# Tuning a nanobody against Spt4

The target is the transcription elongation factor Spt4 from a Thermoprotei archaeon. The site spans its N-terminal residues, the stretch from F20 to Y34, and a strand surface bearing L47, I49 and Y68. All structures and binding effects here are computed, not measured.

Target sequence: MPRREPLSSFLACRRCKALFSVPQKSEEPIRCPYCGSTDVSDDWEGLVIIADVNSLIAQRLNIKRPGYYAIKVR

Starting nanobody: QVQLQESGGGLVQAGGSLRLSCAVSGITFSLSNFYWYRQAPGKQRELVAIIYMGDVTRYADSAKGRFTISRDNTKNTVYLQMDNLKPEDTAVYYCNAIYVLVSYWGQGTQVTVSS

Predicted starting complex, target first:
């Protein structure tokens, strides 16, 4: 079980589903590092890790970049 | 067992350069996101730079234009190139990895910049 980290949380992009963690202390809007959208959510479900964008799972999920992705983002 | 081993710190005069390394074992390096943090005495730990899977990078304002994060998947090593160093860059620098939503930390390496 990982220890709690006060400076990190995982956010999901509603636009591209990327999962990422950044420190919460910023006056600037949190922005998805992959697509640039500020439409991000801490309410997400499921993890998929895409290493090969030509894989069947990447194609079915329309994922174009390697990375961590949520299956569902609310 | 997971190990993140920082190296490359030391004493440097203002305006100088250092390259920090973080050797990583025990996780799948190419499937990890990596962070450099630093902490000066009496201050909270602060983010310096991030490199995500796919080699997407982000930098704190204090590091932009002077520091470069990179990774070498063949050596399982993350780097922080630090140029034009200032006394306010003096801190312990920590390597941090996120692999499958779990965070792992190195022990830190001291960087001291003299005026």
């Amino acid at each position: 079980m990982p220890r709690r980290e006060p400076l990190s949380s995982f956010l999901a992009c509603r636009r591209c589903k990327a999962l990422f963690s950044v420190p919460q202390k910023s006056e600037e809007p949190i922005r998805c590092p992959y697509c640039g959208s500020t439409d991000v959510s801490d309410d997400w479900e499921g993890l998929v890790i895409i290493a090969d964008v030509n894989s069947l799972i990447a194609q079915r999920l329309n994922i174009k970049r390697p990375g961590y992705y949520a299956i569902k983002v609310r | 067992q997971v190990q993140l081993q920082e190296s490359g710190g030391g004493l440097v005069q203002a305006g100088g350069s250092l390259r920090l390394s973080c050797a990583v074992s025990g996780i799948t390096f190419s499937l990890s996101n990596f962070y450099w943090y630093r902490q000066a005495p009496g201050k909270q730990r602060e983010l310096v730079a991030i490199i995500y899977m796919g080699d997407v990078t982000r930098y704190a304002d204090s590091a932009k234009g002077r520091f470069t994060i990179s990774r070498d998947n063949t050596k399982n090593t993350v780097y922080l190139q630090m140029d034009n160093l200032k006394p306010e860059d003096t801190a312990v620098y920590y390597c941090n990895a996120i692999y499958v939503l779990v965070s792992y930390w190195g022990q830190g390496t001291q960087v001291t910049v003299s005026s």

Numbering is sequential along each chain, with no antibody scheme. Each step changes the parent sequence, meaning the best nanobody so far.

## Step 1: Y35K, Y52H and M53K

Problem: Is predicted binding diminished in the Y35K, Y52H, M53K variant?

Solution: Yes, greatly, and the parent stays. No reliable pose emerges. In the parent, Y35 in CDR1 hydrogen-bonds to target S21. In CDR2, Y52 lies against target F20 and P33, and M53 against I49 and P66 to Y68. Charged or smaller side chains may suit these largely nonpolar surfaces poorly, though no single change can be blamed.

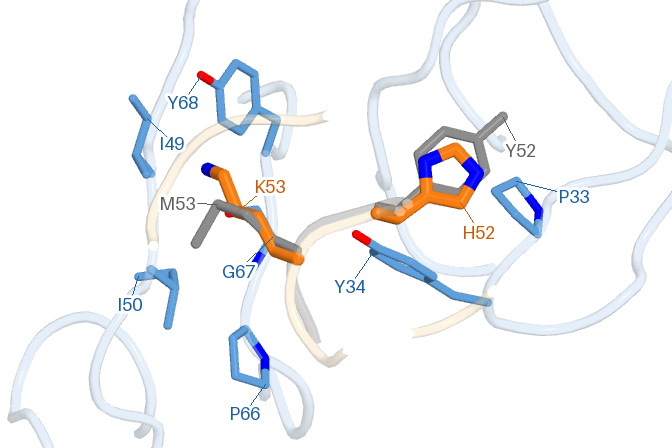
M53K and Y52H laid onto the parent's pose near target P33, Y34, I49 and Y68, with old side chains gray, new ones orange and target residues blue. The close-ups each come from a single predicted structure, whose polar contacts are dashed; the text counts only contacts that most of the models share.

## Step 2: S103D

Problem: True or false: relative to the parent, S103D is predicted to favor binding.

Solution: False; predicted binding is about the same, and the parent stays. This CDR3 serine grazes target E5, while aspartate grazes L7 and S8. The new charge apparently finds little to gain or lose.

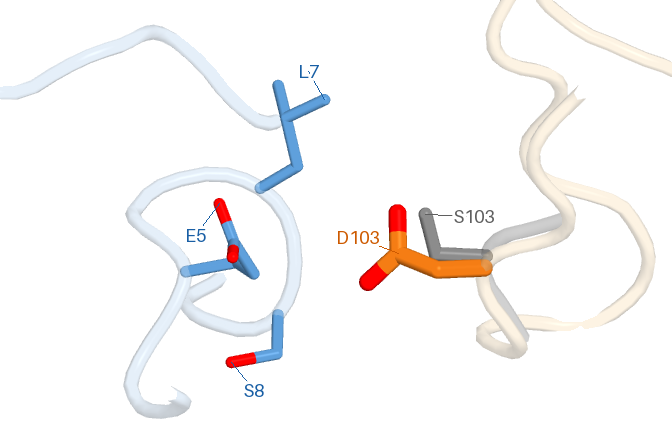
S103D with target E5, L7 and S8.

## Step 3: Y35W and Y99D

Problem: Is Y35W with Y99D deleterious to modelled binding?

Solution: Yes, it is predicted to be deleterious, and both are dropped. Tryptophan covers target S21 to P23 but loses the tyrosine's hydrogen bond to the S21 backbone. CDR3 position 99 only brushes target Y68 with either residue. Contacts appear elsewhere, but binder Y37, I98 and L101 lose packing. The bulkier ring or the added charge could be responsible.

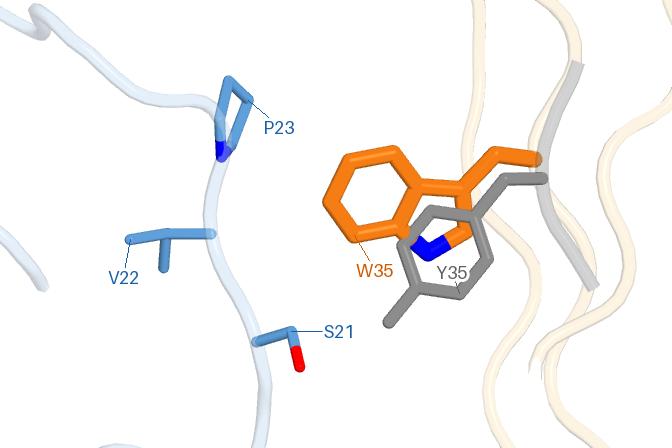
Y35W with target S21, V22 and P23.

## Step 4: L31M and V100P

Problem: How is predicted binding affected by L31M and V100P?

Solution: Positively, and the variant becomes the parent. In CDR1, M31 keeps the backbone hydrogen bond to target Y68 and adds packing against I49. In CDR3, proline gives up valine's backbone bond to Y68 and only skims the target. Flexible methionine may reach the hydrophobic strand better, and proline may stiffen the loop, but their effects are not separated.

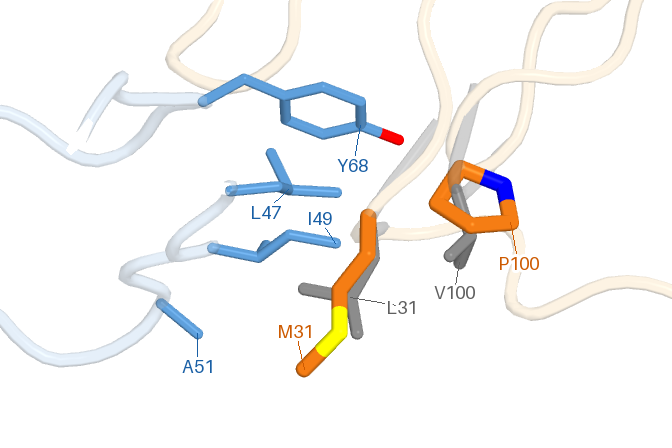
L31M and V100P with target L47, I49, A51 and Y68.

## Step 5: N33K, Y35L and R58T

Problem: Is the N33K, Y35L, R58T variant expected to bind more tightly than the parent?

Solution: No; predicted binding is weaker, so the parent stays. CDR1 position 33 makes only glancing contact before and after. L35 loses the hydrogen bond to target S21 and has no steady partner. In CDR2, T58 still touches target P33 but lacks arginine's bond to its backbone. The pose shifts, plausibly because both polar anchors are gone.

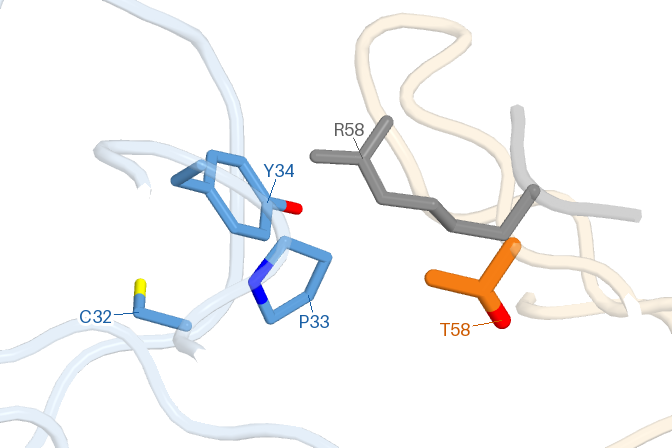
R58T with target C32, P33 and Y34.

## Step 6: I98Q

Problem: Predict the effect of I98Q on complex formation.

Solution: It is predicted to make little difference, and the parent stays. In CDR3, isoleucine rests on target F10, and glutamine reaches both F10 and L7. Binder L101 gains a backbone hydrogen bond with L7, while Y35 loses its bond to S21. These shifts may cancel.

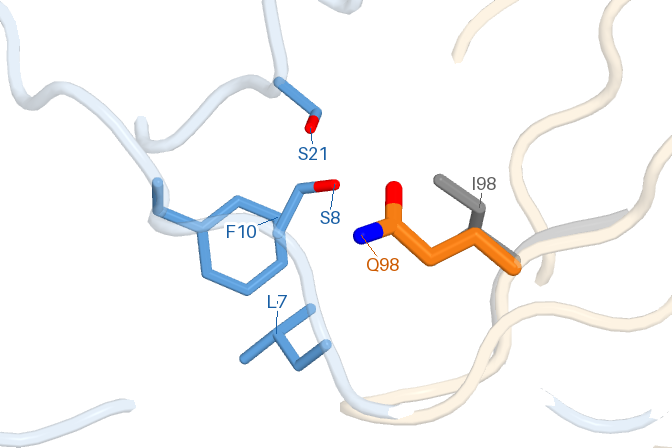
I98Q with target L7, S8, F10 and S21.

## Step 7: V56Q and P100L

Problem: Is predicted binding diminished in the V56Q, P100L variant?

Solution: Yes, and neither change is kept. Q56 in CDR2 meets target P33 and Y34 as valine does, and L100 restores the backbone bond to Y68. The contacts explain little, although binder R58 stops packing against P33. A polar group beside nonpolar rings, or a looser CDR3, could be the cost.

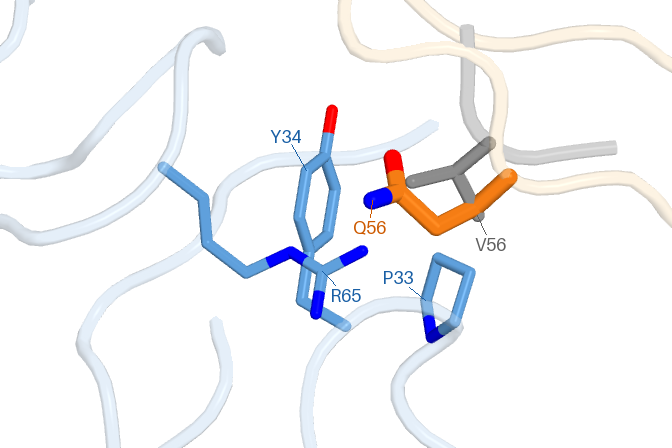
V56Q with target P33, Y34 and R65.

## Step 8: T57W, I98Q and Y104W

Problem: True or false: T57W, I98Q and Y104W together are predicted to favor binding.

Solution: True, and all three enter the parent. CDR2 position 57 goes from no steady contact to brushing target P33, and Q98 again spans L7 and F10. In CDR3, W104 packs against target R4, whereas tyrosine only grazes R3. Framework L47 of the binder also gains packing and a backbone bond with target Q24. Since I98Q alone is neutral, the tryptophans' broad rings may matter, singly or in combination with it.

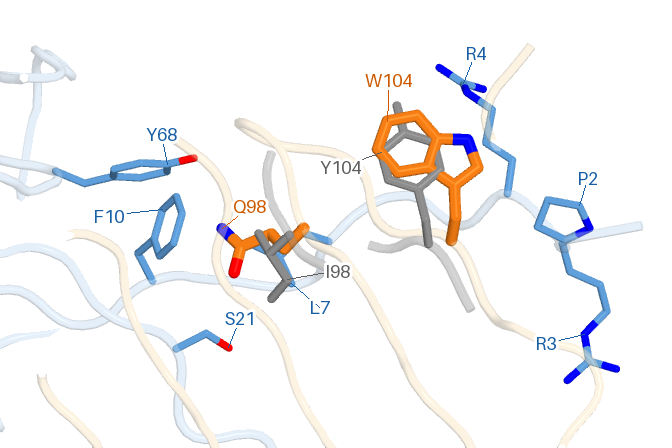
I98Q and Y104W with target R3, R4, L7 and F10.

## Step 9: M53I, R58K and W104Y

Problem: Is the combination of M53I, R58K and W104Y deleterious to modelled binding?

Solution: Yes, it is predicted to be, so the parent stays. I53 retains the backbone bond to target Y34 but no longer reaches I49 or P66. K58 and Y104 keep their predecessors' contacts with target V22 and R4. Short, branched isoleucine may fit poorly, though the other changes could contribute.

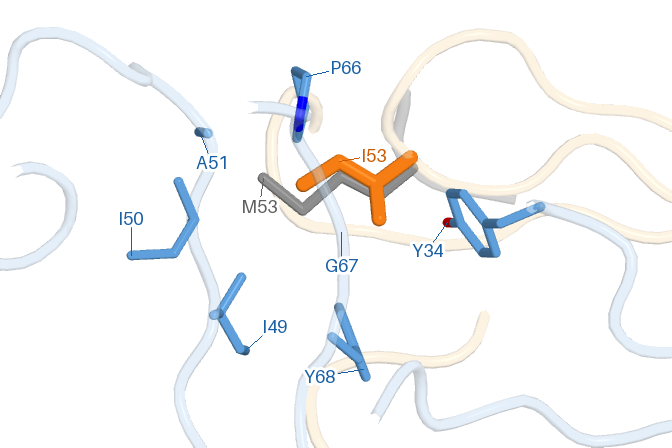
M53I with target Y34, I49, P66 and Y68.

## Step 10: S32E and V102W

Problem: How is predicted binding affected by S32E and V102W?

Solution: Very negatively, and both are dropped. The variant cannot be placed on the target with confidence. In the parent, S32 in CDR1 skims target Y68, and V102 in CDR3 lies against R4. Both replacements are larger and one is charged, so either might disrupt the fit.

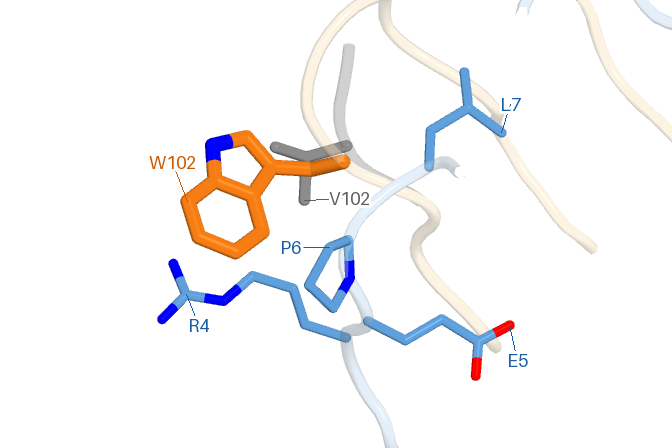
V102W with target R4, E5, P6 and L7.

## Step 11: V102L

Problem: Is the V102L variant expected to bind more tightly than the parent?

Solution: No, predicted binding is essentially unchanged, and valine stays. Leucine packs against target R4 just as valine does, suggesting that either modest aliphatic side chain suffices.

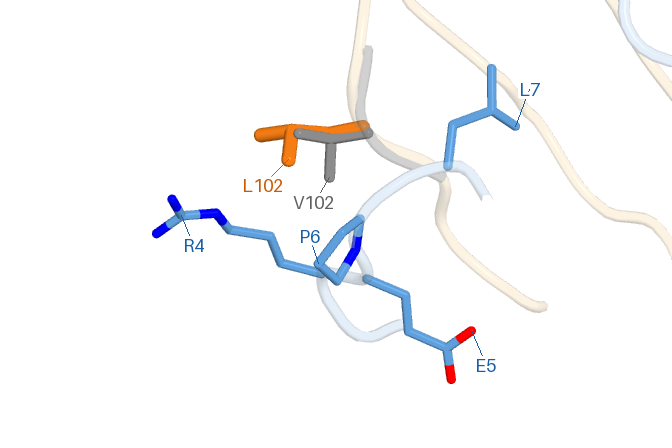
V102L with target R4, E5, P6 and L7.

## Step 12: S32R

Problem: Predict the effect of S32R on complex formation.

Solution: Complex formation is predicted to be strongly disfavored, and the parent stays. Like serine, arginine only grazes target Y68, so its own contacts do not explain the drop. Elsewhere, binder L47 loses its hold on target Q24, and Y35 leaves P23 and bonds to S21. A long, charged side chain may disturb how CDR1 sits.

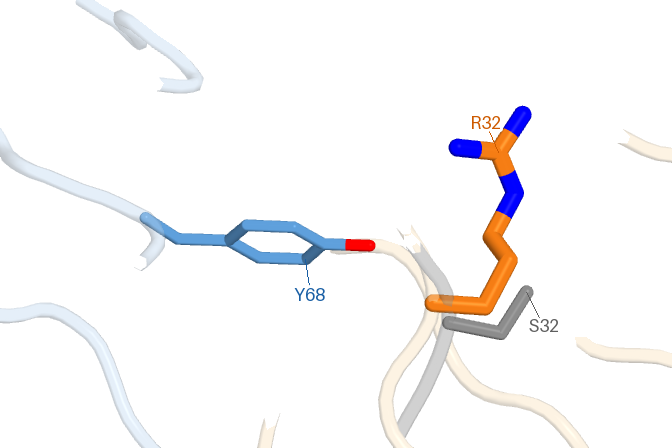
S32R with target Y68.

## Step 13: I50Q

Problem: Is predicted binding diminished in the I50Q variant?

Solution: Yes, and isoleucine is retained. This CDR2 residue lightly touches target S21 and P23, while glutamine touches only S21. Binder Y35, L47 and R58 lose packing along target V22 to Q24. Isoleucine probably supports a nonpolar cluster that an amide unsettles.

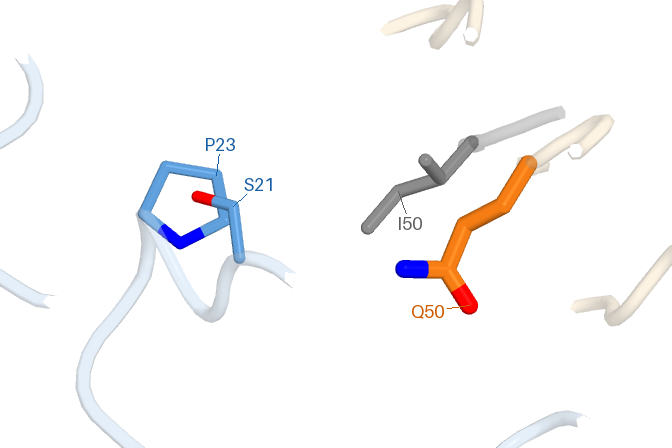
I50Q with target S21 and P23.

## Step 14: Y52H and P100F

Problem: True or false: Y52H with P100F is predicted to favor binding.

Solution: False; the pair is predicted to disfavor it and is dropped. H52 keeps contact with target F20 and the bond to the S21 backbone, but its smaller ring misses P33. F100 packs against target L47 and I49 and bonds to Y68 through its backbone. Those gains may not offset losing the tyrosine ring or proline's rigidity.

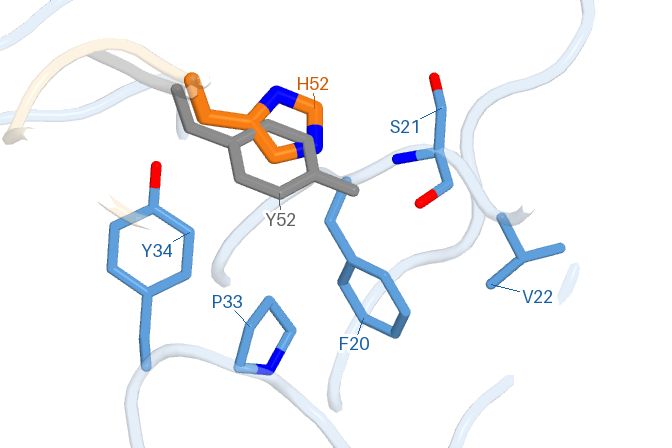
Y52H with target F20, S21 and P33.

## Step 15: M31Q

Problem: Is M31Q deleterious to modelled binding?

Solution: No, it is predicted to be neutral, and methionine stays. Glutamine preserves both the packing against target I49 and the backbone bond to Y68. A long, unbranched shape seems to matter more here than hydrophobicity.

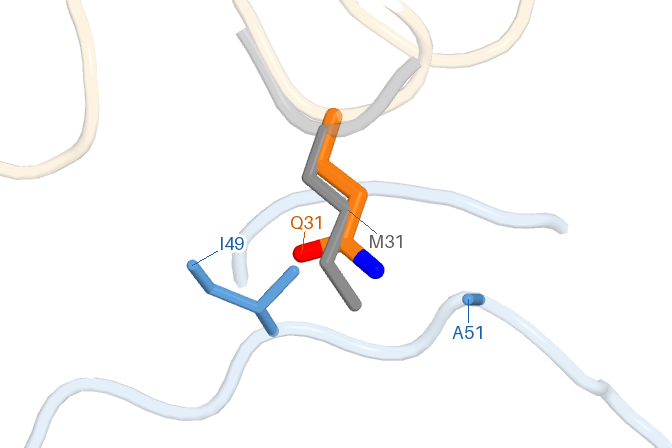
M31Q with target I49 and A51.

## Step 16: M53Q

Problem: How is predicted binding affected by M53Q?

Solution: Positively, and Q53 joins the parent. Glutamine keeps the backbone bond to target Y34 and the packing against G67 and Y68, while giving up I49, A51 and P66. Its amide adds a hydrogen bond to Y34, which methionine does not make and which likely explains the gain. Binder M31 now covers target A51 and G67, and Y35 bonds to S21.

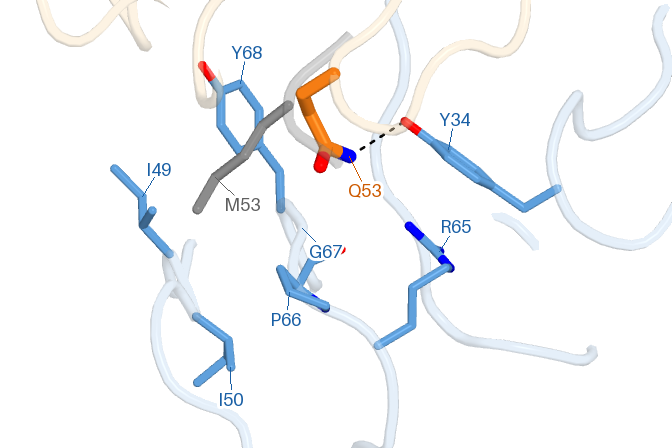
M53Q with target Y34, I49, G67 and Y68.

## Step 17: S32L

Problem: Is the S32L variant expected to bind more tightly than the parent?

Solution: No; predicted binding is weaker, and serine stays. Leucine also just brushes target Y68. Although binder Q53 and Q98 gain contacts, M31 loses target A51 and G67, and Y35 loses its bond to S21. Acidic, basic and nonpolar replacements all appear in poorer variants, so size may be the shared problem.

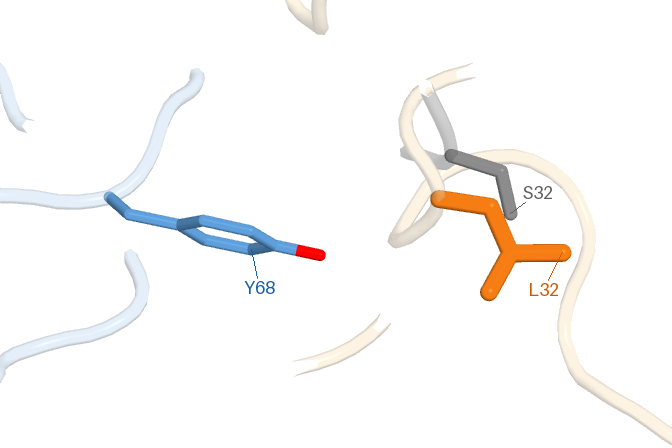
S32L with target Y68.

## The resulting design

The best design comes from step 16 and carries L31M, M53Q, T57W, I98Q, V100P and Y104W. It is predicted to bind far better than the starting nanobody, with a confidently modelled interface.

Final sequence: QVQLQESGGGLVQAGGSLRLSCAVSGITFSMSNFYWYRQAPGKQRELVAIIYQGDVWRYADSAKGRFTISRDNTKNTVYLQMDNLKPEDTAVYYCNAQYPLVSWWGQGTQVTVSS

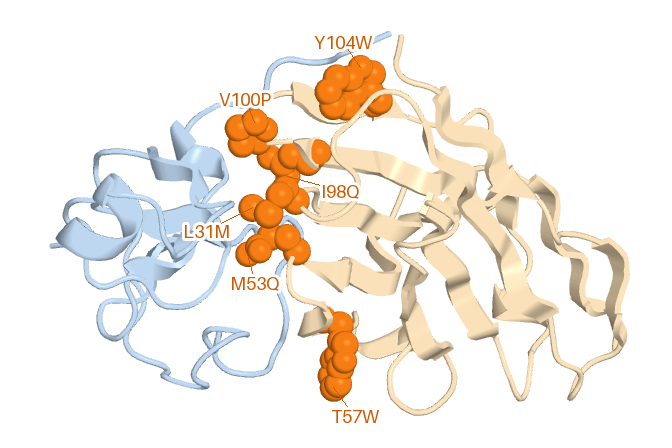
The final complex, with the target pale blue, the binder pale orange and side chains that differ from the start as orange spheres.

## What this target wants

Around target F20 to Y34, the predictions favor binder tyrosines at 35 and 52, which both pack and hydrogen-bond, and a nonpolar isoleucine at 50. Glutamine at 53 supplies an amide for target Y34. Binder L47, V56 and R58 complete this side of the interface.

Near target I49 and Y68, they favor a long, unbranched residue at 31, a small serine at 32 and probably proline at 100. Binder L101 covers target L7, F10 and L47, while valine or leucine at 102 and tryptophan at 104 meet the target's N-terminus. The evidence for P100 and both tryptophans comes only from combined changes.

The clearest things to avoid are bulk at 32 and a polar amide at 50. Variants replacing Y35 or Y52 also consistently fare worse in the predictions, though always alongside other changes.